Mutating a nanobody against SecB

The target is the protein-export chaperone SecB from Staphylococcaceae: MSGELKFLNYEIEELYYRNDVNQNLKNNKMTPSLECSILQNENDKLKFKIRLKIDLGDEEFKKYDFHAIACIIGDFEIREESEYNLIPNAIAMLFPYIRSLISDLTSKGNKKPIILPPININELLRNAEIDKTEN

The starting binder is a nanobody, numbered sequentially along its chain: QVQLVESGGGLVRTGGSLRLSCAASGSSSSLYQFKWYRQAPGLQREWIATITNTGRINYASSVEGRFTGSRENEETVYLYLNNLEPEDTAVYYCEVLIIETLKTYWGQGTQVTVSS

The two are predicted to dock like this:
């Protein structure tokens, strides 16, 4: 019974797509920006949130002819305090949703969808930030 | 499971300096966020600094400019106490948070005494 992790829901904080219809740039060697934040609930130590943000393309359309952003927040809960390693598992549960959102978001018009590669969770966590939330 | 060892406290004159250290061990994780606190007799524990797993450091306004944190490696951080005043006399504590589990651990503290 210990270490039971529940994925409760996710919310979409941002979906953004702009395309420069006047350009036809070759979108070579795209490296998405992936960010992760861990939001601890100050009022309930058994709850936390994971915020994932993907940023693709070029805001000014210099190197790429599009710009896409997806940002989601997943809600998680455990049944009891434990030594269980929760955050890698939570990210693994949440990532398919943002992967799907990016694929859908980038498949508009005459462009092929961008499918995010598998992520390195340990790499993502090295740069993750821990914040507090009251909800 | 996680062991936290603070050191570097002692007796120093007003205007002096000390280096505190905090080392974490005993976990398979190396993704640690550290915080420094202090507690003077009869007062509540006061947050001093946060050193994130990425090495970013934030300070309380009461010590900014005089105290400097640094991260030696994944498991060890320092707090440099400069221009010490008698009001800085306290037990200084280190807290570590393990990112993968959100568990926190505290050290036993190290005494800093500033004489006039």
């Amino acid at each position: 019974m210990s270490g039971e992790l529940k994925f409760l829901n996710y919310e979409i904080e941002e979906l953004y797509y702009r395309n420069d219809v006047n350009q036809n740039l070759k979108n070579n060697k795209m490296t998405p920006s992936l960010e992760c934040s861990i939001l601890q609930n100050e009022n309930d130590k058994l709850k936390f949130k994971i915020r994932l943000k993907i940023d693709l393309g070029d805001e000014e359309f210099k190197k790429y002819d599009f710009h896409a952003i997806a940002c989601i927040i997943g809600d998680f809960e455990i049944r009891e305090e434990s030594e269980y390693n929760l955050i890698p598992n939570a990210i693994a549960m949440l990532f398919p949703y943002i992967r799907s959102l990016i694929s859908d978001l980038t498949s508009k018009g005459n462009k092929k969808p961008i499918i995010l590669p598998p992520i390195n969770i340990n790499e993502l966590l090295r740069n993750a930030e821990i914040d507090k939330t009251e909800n | 499971q996680v062991q936290l060892v603070e050191s570097g406290g002692g007796l120093v004159r007003t205007g002096g300096s000390l280096r505190l250290s905090c080392a974490a061990s005993g976990s398979s994780s190396s993704l640690y966020q550290f915080k420094w606190y202090r507690q003077a007799p009869g007062l509540q524990r006061e947050w001093i600094a946060t050193i994130t797993n990425t090495g970013r450091i934030n300070y309380a306004s009461s010590v900014e400019g005089r105290f400097t944190g640094s991260r030696e490696n994944e498991e060890t951080v320092y707090l440099y106490l400069n221009n010490l005043e008698p009001e800085d006399t306290a037990v200084y504590y280190c807290e570590v948070l393990i990112i993968e589990t959100l568990k926190t651990y505290w050290g036993q503290g190290t005494q800093v005494t500033v004489s006039s």

All structures and binding effects here are model predictions, not experimental findings.

Problem: Rate binder leucine 31 to glutamate as positive, negative or null for predicted affinity.

Solution: Negative, most likely. In CDR1, Leu31 rests against Leu125 and Arg126 of a target helix, and the mutant has no reliable pose. A charge beside Leu125 may be costly, even with an arginine nearby. The starting design remains the reference, the best so far, on which each mutant is built.

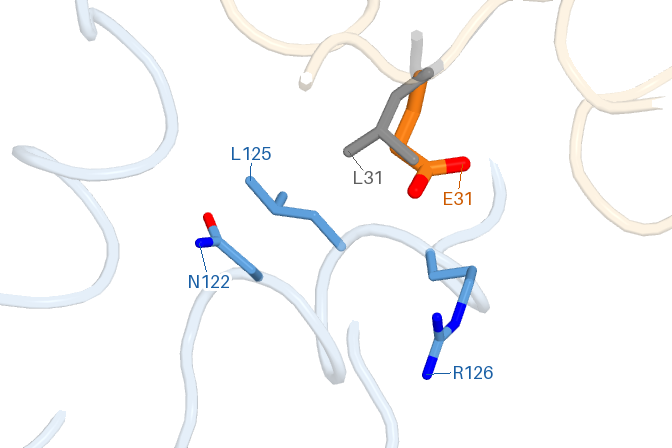
Leucine 31 to glutamate, old side chain gray and new orange, with target Asn122, Leu125 and Arg126 in blue. The close-ups each come from a single predicted structure, whose polar contacts are dashed; a bond that most other predictions lack is treated as absent in the text.

Problem: What happens to affinity when asparagine 53 to arginine and isoleucine 99 to leucine are introduced?

Solution: Predicted affinity falls, and both are discarded. Asn53 in CDR2 hydrogen-bonds to the target backbone at Leu125, Arg126 and Ala128, while Ile99 in CDR3 touches target Ile130. The mutant's placement is uncertain. Arginine may be too long for those bonds, but either mutation could be responsible.

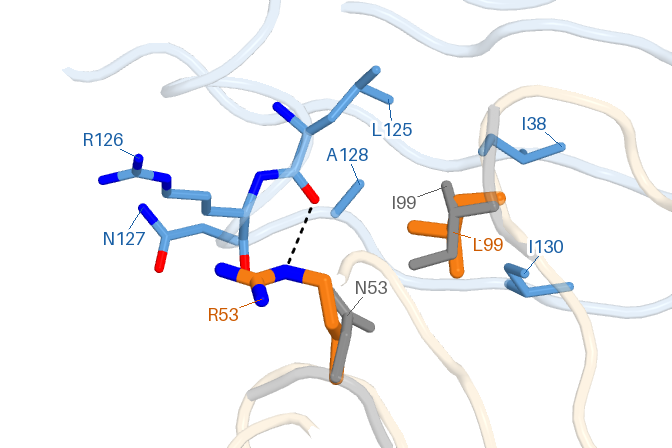
Asparagine 53 to arginine and isoleucine 99 to leucine, with target Leu125, Arg126, Ala128 and Ile130.

Problem: What is the likely effect of tyrosine 105 to arginine?

Solution: A predicted loss in binding, so the tyrosine stays. Tyr105 in CDR3 has no lasting hold on the target, yet the mutant cannot be placed with confidence. The contacts do not explain this.

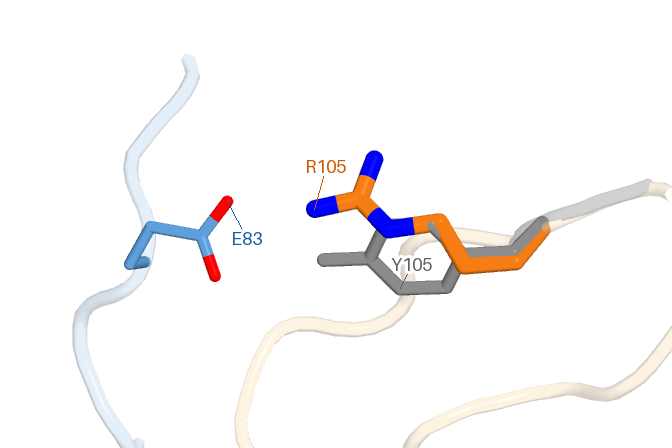
Tyrosine 105 to arginine, overlaid on the earlier design's pose, with target Glu83.

Problem: Does pairing isoleucine 99 to leucine with threonine 101 to glutamine reduce affinity?

Solution: Yes, predicted affinity drops sharply, and neither is kept. Ile99 meets target Ile130, and Thr101 only grazes target Glu83 and Tyr84. No dependable pose emerges. Both mutants carrying Leu99 lose ground, suggesting that isoleucine's branching matters, though neither isolates it.

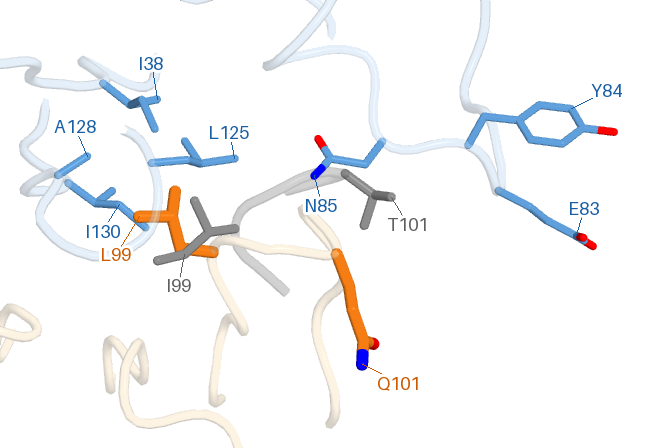
Isoleucine 99 to leucine and threonine 101 to glutamine, with target Glu83, Tyr84 and Ile130.

Problem: What happens to binding with serine 29 to phenylalanine?

Solution: It is predicted to improve, and this mutant becomes the reference. Ser29 in CDR1 has no stable contact, whereas Phe29 lies against Asn85 in a target loop. Binder Thr101 also settles against target Glu83. The ring probably bridges a gap that serine is too short to cross.

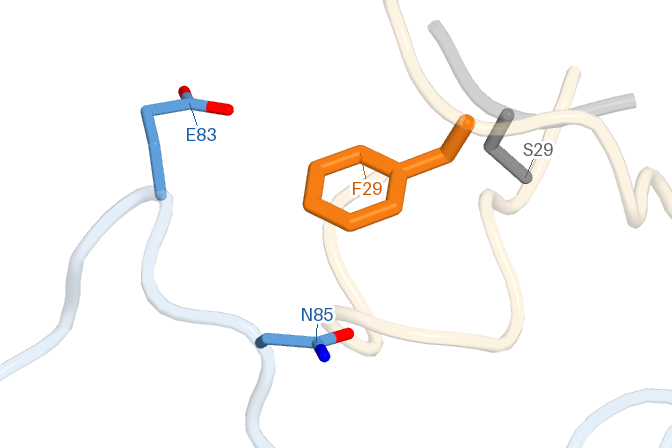
Serine 29 to phenylalanine, with target Glu83 and Asn85.

Problem: Is threonine 54 to isoleucine plus leucine 97 to phenylalanine bad news for binding?

Solution: Yes, predicted binding suffers badly, and both are dropped. Thr54 in CDR2 sits against target Asn127, and Leu97 in CDR3 against target Ile130. The mutant finds no convincing pose. Losing a hydroxyl beside asparagine could hurt, as could crowding Ile130 with a ring.

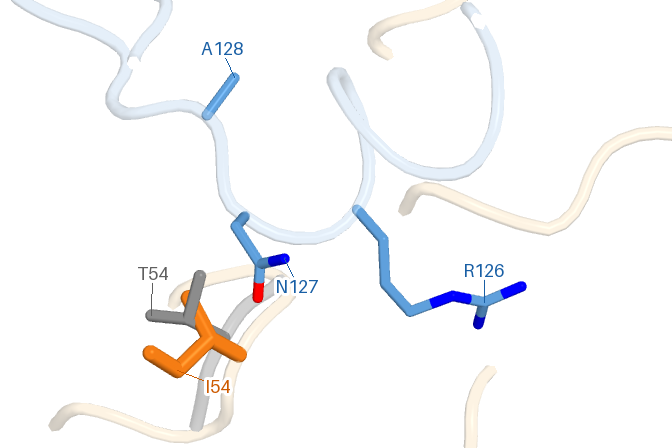
Threonine 54 to isoleucine, overlaid on the earlier design's pose, with target Arg126, Asn127 and Ala128.

Problem: Rate threonine 101 to tyrosine as positive, negative or null for predicted affinity.

Solution: Negative, most likely, so the reference stands. Tyrosine extends threonine's contact with target Glu83 to Tyr84 and Asn85, and binder Gln33 gains contact with target Ile130. However, binder Phe29 leaves Asn85, while binder Lys103 and Tyr105 lose Glu83. The rigid ring may make its contacts at its neighbors' expense.

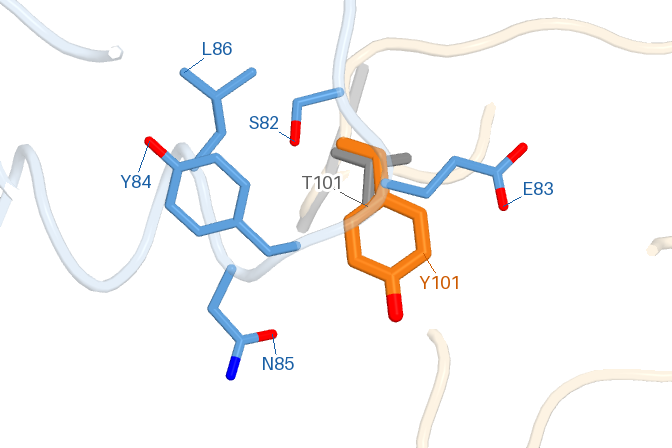
Threonine 101 to tyrosine, with target Glu83, Tyr84 and Asn85.

Problem: What happens to affinity when leucine 31 to glutamate is introduced alongside Phe29?

Solution: Predicted affinity falls steeply, and Leu31 stays. The leucine again lies against target Leu125 and Arg126, and glutamate again leaves the pose unresolved. A loss in both backgrounds suggests that this spot disfavors negative charge.

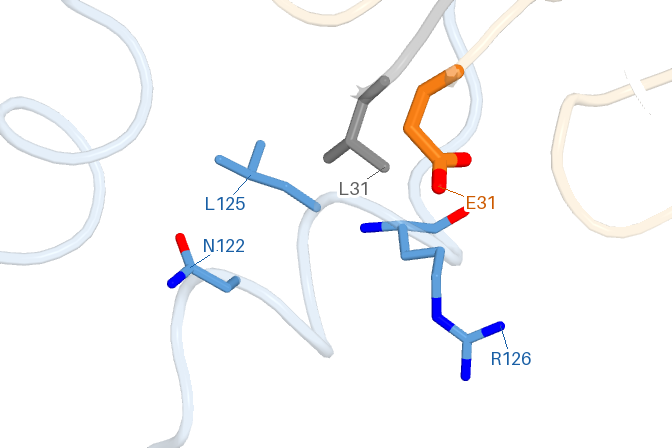
Leucine 31 to glutamate, with target Asn122, Leu125 and Arg126.

Problem: What is the likely effect of tyrosine 105 to glutamine?

Solution: No real change is predicted, and the reference is retained. Tyr105 now hydrogen-bonds to target Glu83, while glutamine makes no lasting contact. That bond appears dispensable, so the earlier loss may reflect arginine itself more than the missing tyrosine.

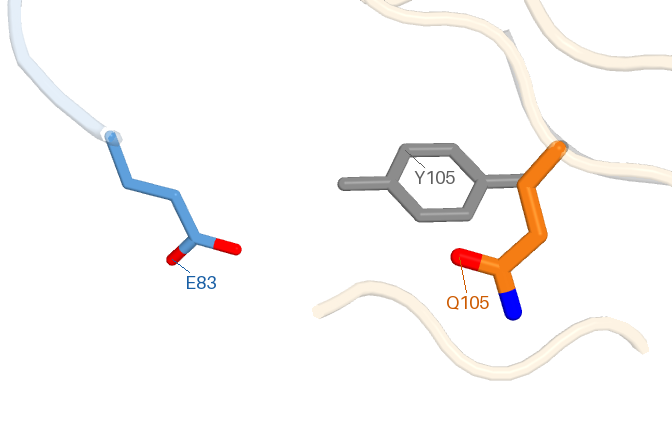
Tyrosine 105 to glutamine, with target Glu83.

Problem: Does glutamate 100 to tyrosine reduce affinity?

Solution: No, predicted affinity stays about level, and Glu100 remains. Either residue, in CDR3, bonds backbone to backbone with target Leu86 and Ile87 and touches Pro88, which may explain the tolerance. Tyrosine adds contact with target Leu125 and a hydrogen bond to Asn122, but binder Phe29 loses target Asn85.

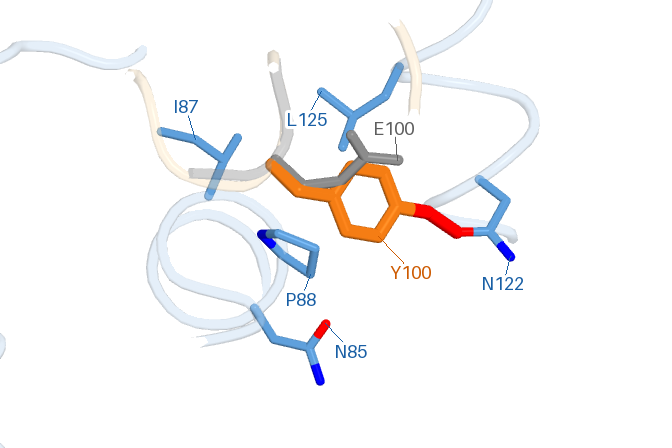
Glutamate 100 to tyrosine, with target Ile87, Pro88, Asn122 and Leu125.

Problem: What happens to binding with glutamine 33 to tyrosine and arginine 56 to lysine?

Solution: Predicted binding is roughly unchanged, and neither is adopted. In CDR1, Tyr33 presses on target Ile130, which Gln33 only brushes. In CDR2, Arg56 forms a salt bridge with target Glu129, which Lys56 hardly reaches. The effects may cancel, or both may be small.

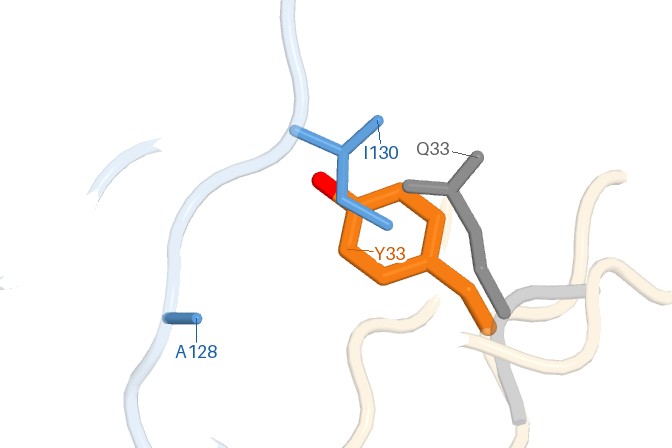
Glutamine 33 to tyrosine, with target Ala128 and Ile130.

Problem: Is arginine 56 to valine bad news for binding?

Solution: No, the prediction is neutral, and Arg56 stays. Valine gives up the salt bridge to target Glu129 and puts nothing in its place. Such bridges often contribute little when water competes for the charges, which may apply here.

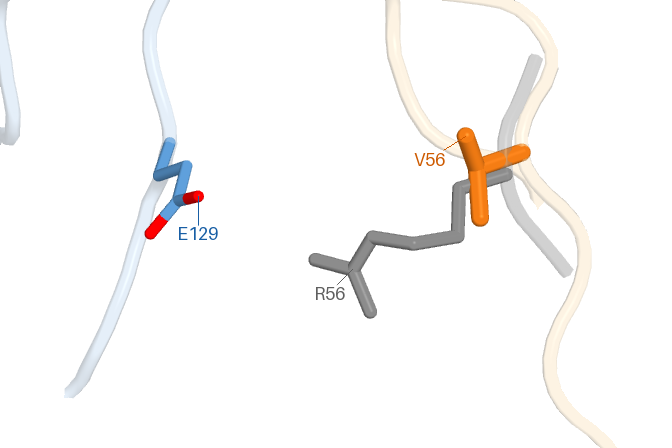
Arginine 56 to valine, with target Glu129.

Problem: Rate threonine 54 to serine plus threonine 101 to methionine as positive, negative or null for predicted affinity.

Solution: Positive, most likely, and both enter the reference. Ser54 keeps the contact with target Asn127 and adds a bond between its backbone and that of target Arg126, perhaps because a smaller residue can approach more closely. Flexible Met101 still lies against target Glu83, though binder Lys103 loses its packing there. Neither mutation can be credited alone.

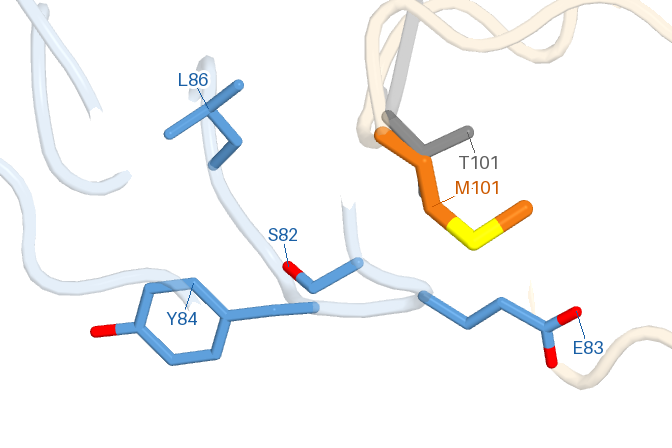
Threonine 101 to methionine, with target Glu83, Tyr84 and Leu86.

Problem: What happens to affinity when leucine 31 to glutamine and asparagine 58 to lysine are introduced?

Solution: Predicted affinity rises, and both join the reference. Gln31 keeps leucine's contact with target Leu125, gives up Arg126 and hydrogen-bonds to the backbone of target Asn122. Binder Asn53 gains a hydrogen bond to Arg126. Unlike glutamate, glutamine is neutral and can donate to a backbone carbonyl. Position 58 in CDR2 has no stable contact either way, so Gln31 is the likelier contributor, although it is not tested alone.

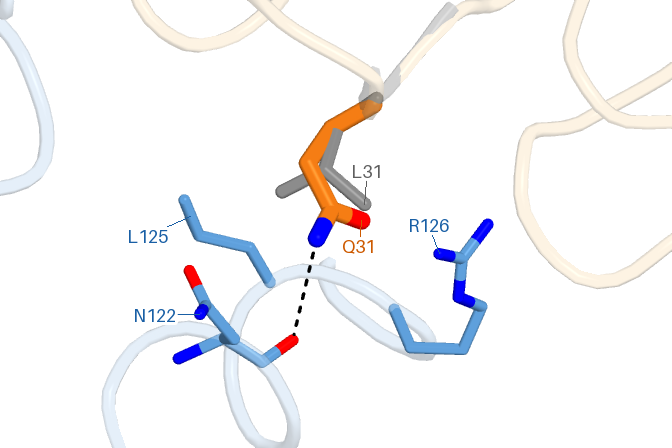
Leucine 31 to glutamine, with target Asn122, Leu125 and Arg126.

Problem: What is the likely effect of phenylalanine 29 to asparagine with leucine 102 to tyrosine?

Solution: A large predicted loss, so both are rejected. Phe29 now rests on target Tyr84 and Asn85, and Leu102 in CDR3 nestles among target Ile38, Gln40, Phe48 and Ile87. The mutant lacks a trustworthy pose. Asparagine removes a useful ring, and tyrosine may overfill a mostly hydrophobic site.

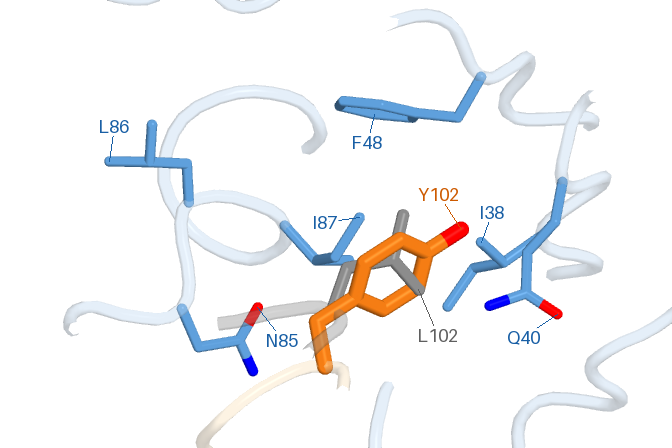
Leucine 102 to tyrosine, with target Ile38, Gln40, Phe48 and Ile87.

Problem: Does pairing phenylalanine 29 to valine with leucine 102 to phenylalanine reduce affinity?

Solution: Yes, a steep drop is predicted, and the reference holds. The same contacts are at stake, and the pose is again uncertain. Both replacements are hydrophobic, which points to size or shape: valine may be too short, or phenylalanine too bulky.

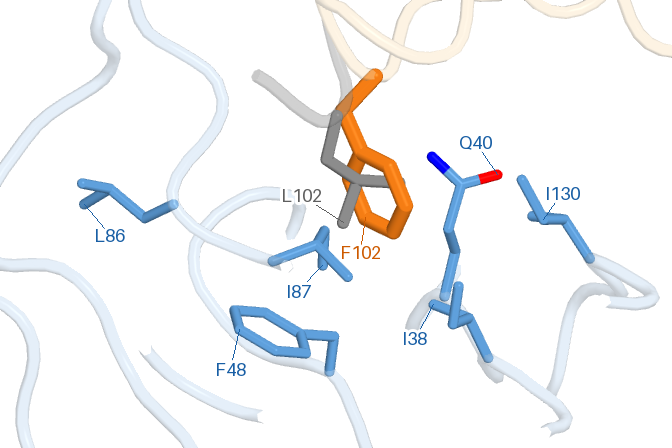
Leucine 102 to phenylalanine, with target Ile38, Gln40, Phe48 and Ile87.

Problem: What happens to binding with serine 28 to threonine and isoleucine 57 to valine?

Solution: Little change is predicted, and neither is carried forward. These conservative swaps, in CDR1 and CDR2, engage the target neither before nor after. Binder Asn53 loses its bond to the backbone of target Arg126 without evident cost.

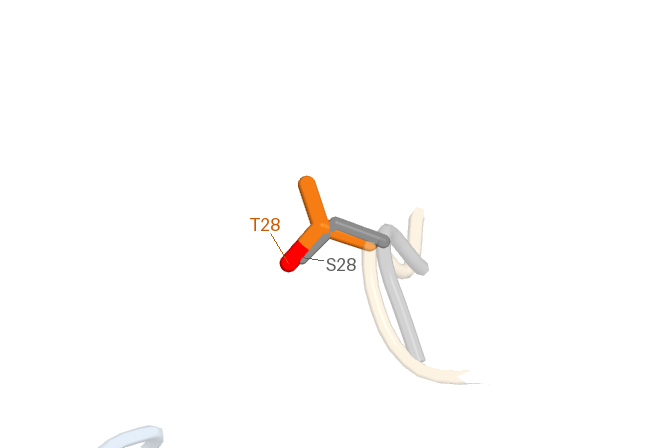
Serine 28 to threonine, with no target residue close enough to draw.

Problem: Is lysine 35 to asparagine bad news for binding?

Solution: Yes, predicted binding weakens, and Lys35 stays. Neither side chain at this CDR1 position holds the target, so the effect is probably indirect. Binder Lys58 gains a salt bridge to target Glu129, but binder Phe29 loses its contact with target Asn85, and binder Asn53 and Tyr105 lose hydrogen bonds to target Arg126 and Glu83, respectively.

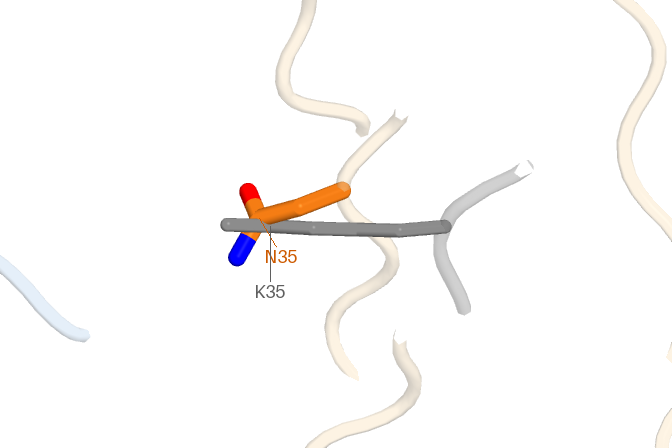
Lysine 35 to asparagine, with no target residue close enough to draw.

The best design carries Phe29, Gln31, Ser54, Lys58 and Met101, has a confidently modelled interface and is predicted to bind far better than the start: QVQLVESGGGLVRTGGSLRLSCAASGSSFSQYQFKWYRQAPGLQREWIATITNSGRIKYASSVEGRFTGSRENEETVYLYLNNLEPEDTAVYYCEVLIIEMLKTYWGQGTQVTVSS

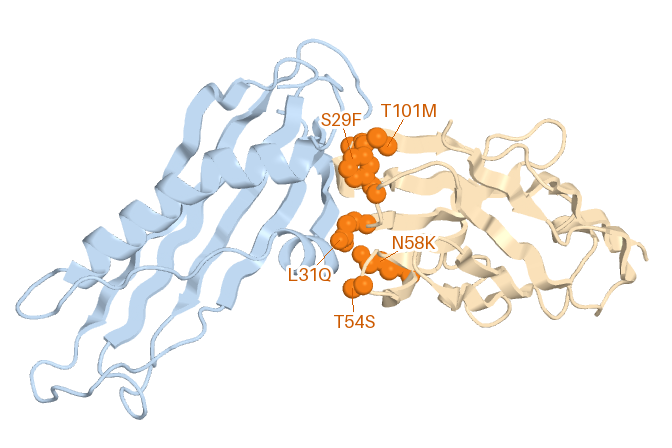
The final complex, target pale blue and binder pale orange, with side chains that differ from the start as orange spheres.

Against SecB, the predictions favor a CDR3 with medium-sized aliphatic side chains: Leu102 among target Ile38, Gln40, Phe48 and Ile87, and Leu97 and Ile99 on target Ile130. Position 100 bonds through its backbone to target Leu86 and Ile87 and accepts glutamate or tyrosine. The target loop from Glu83 to Asn85 suits a ring at binder position 29 and accommodates methionine at 101. The target helix around Leu125 and Arg126 suits neutral hydrogen-bonding partners: binder Gln31, Asn53 and Ser54. Binder Arg56's salt bridge and Tyr105's hydrogen bond appear optional.

The predictions disfavor glutamate at binder position 31, asparagine at 35, tyrosine at 101 and arginine at 105. Arginine at 53, isoleucine at 54, leucine at 99, glutamine at 101, rings at 97 or 102 and smaller residues in place of Phe29 also warrant caution, although each loses only in combination with another mutation.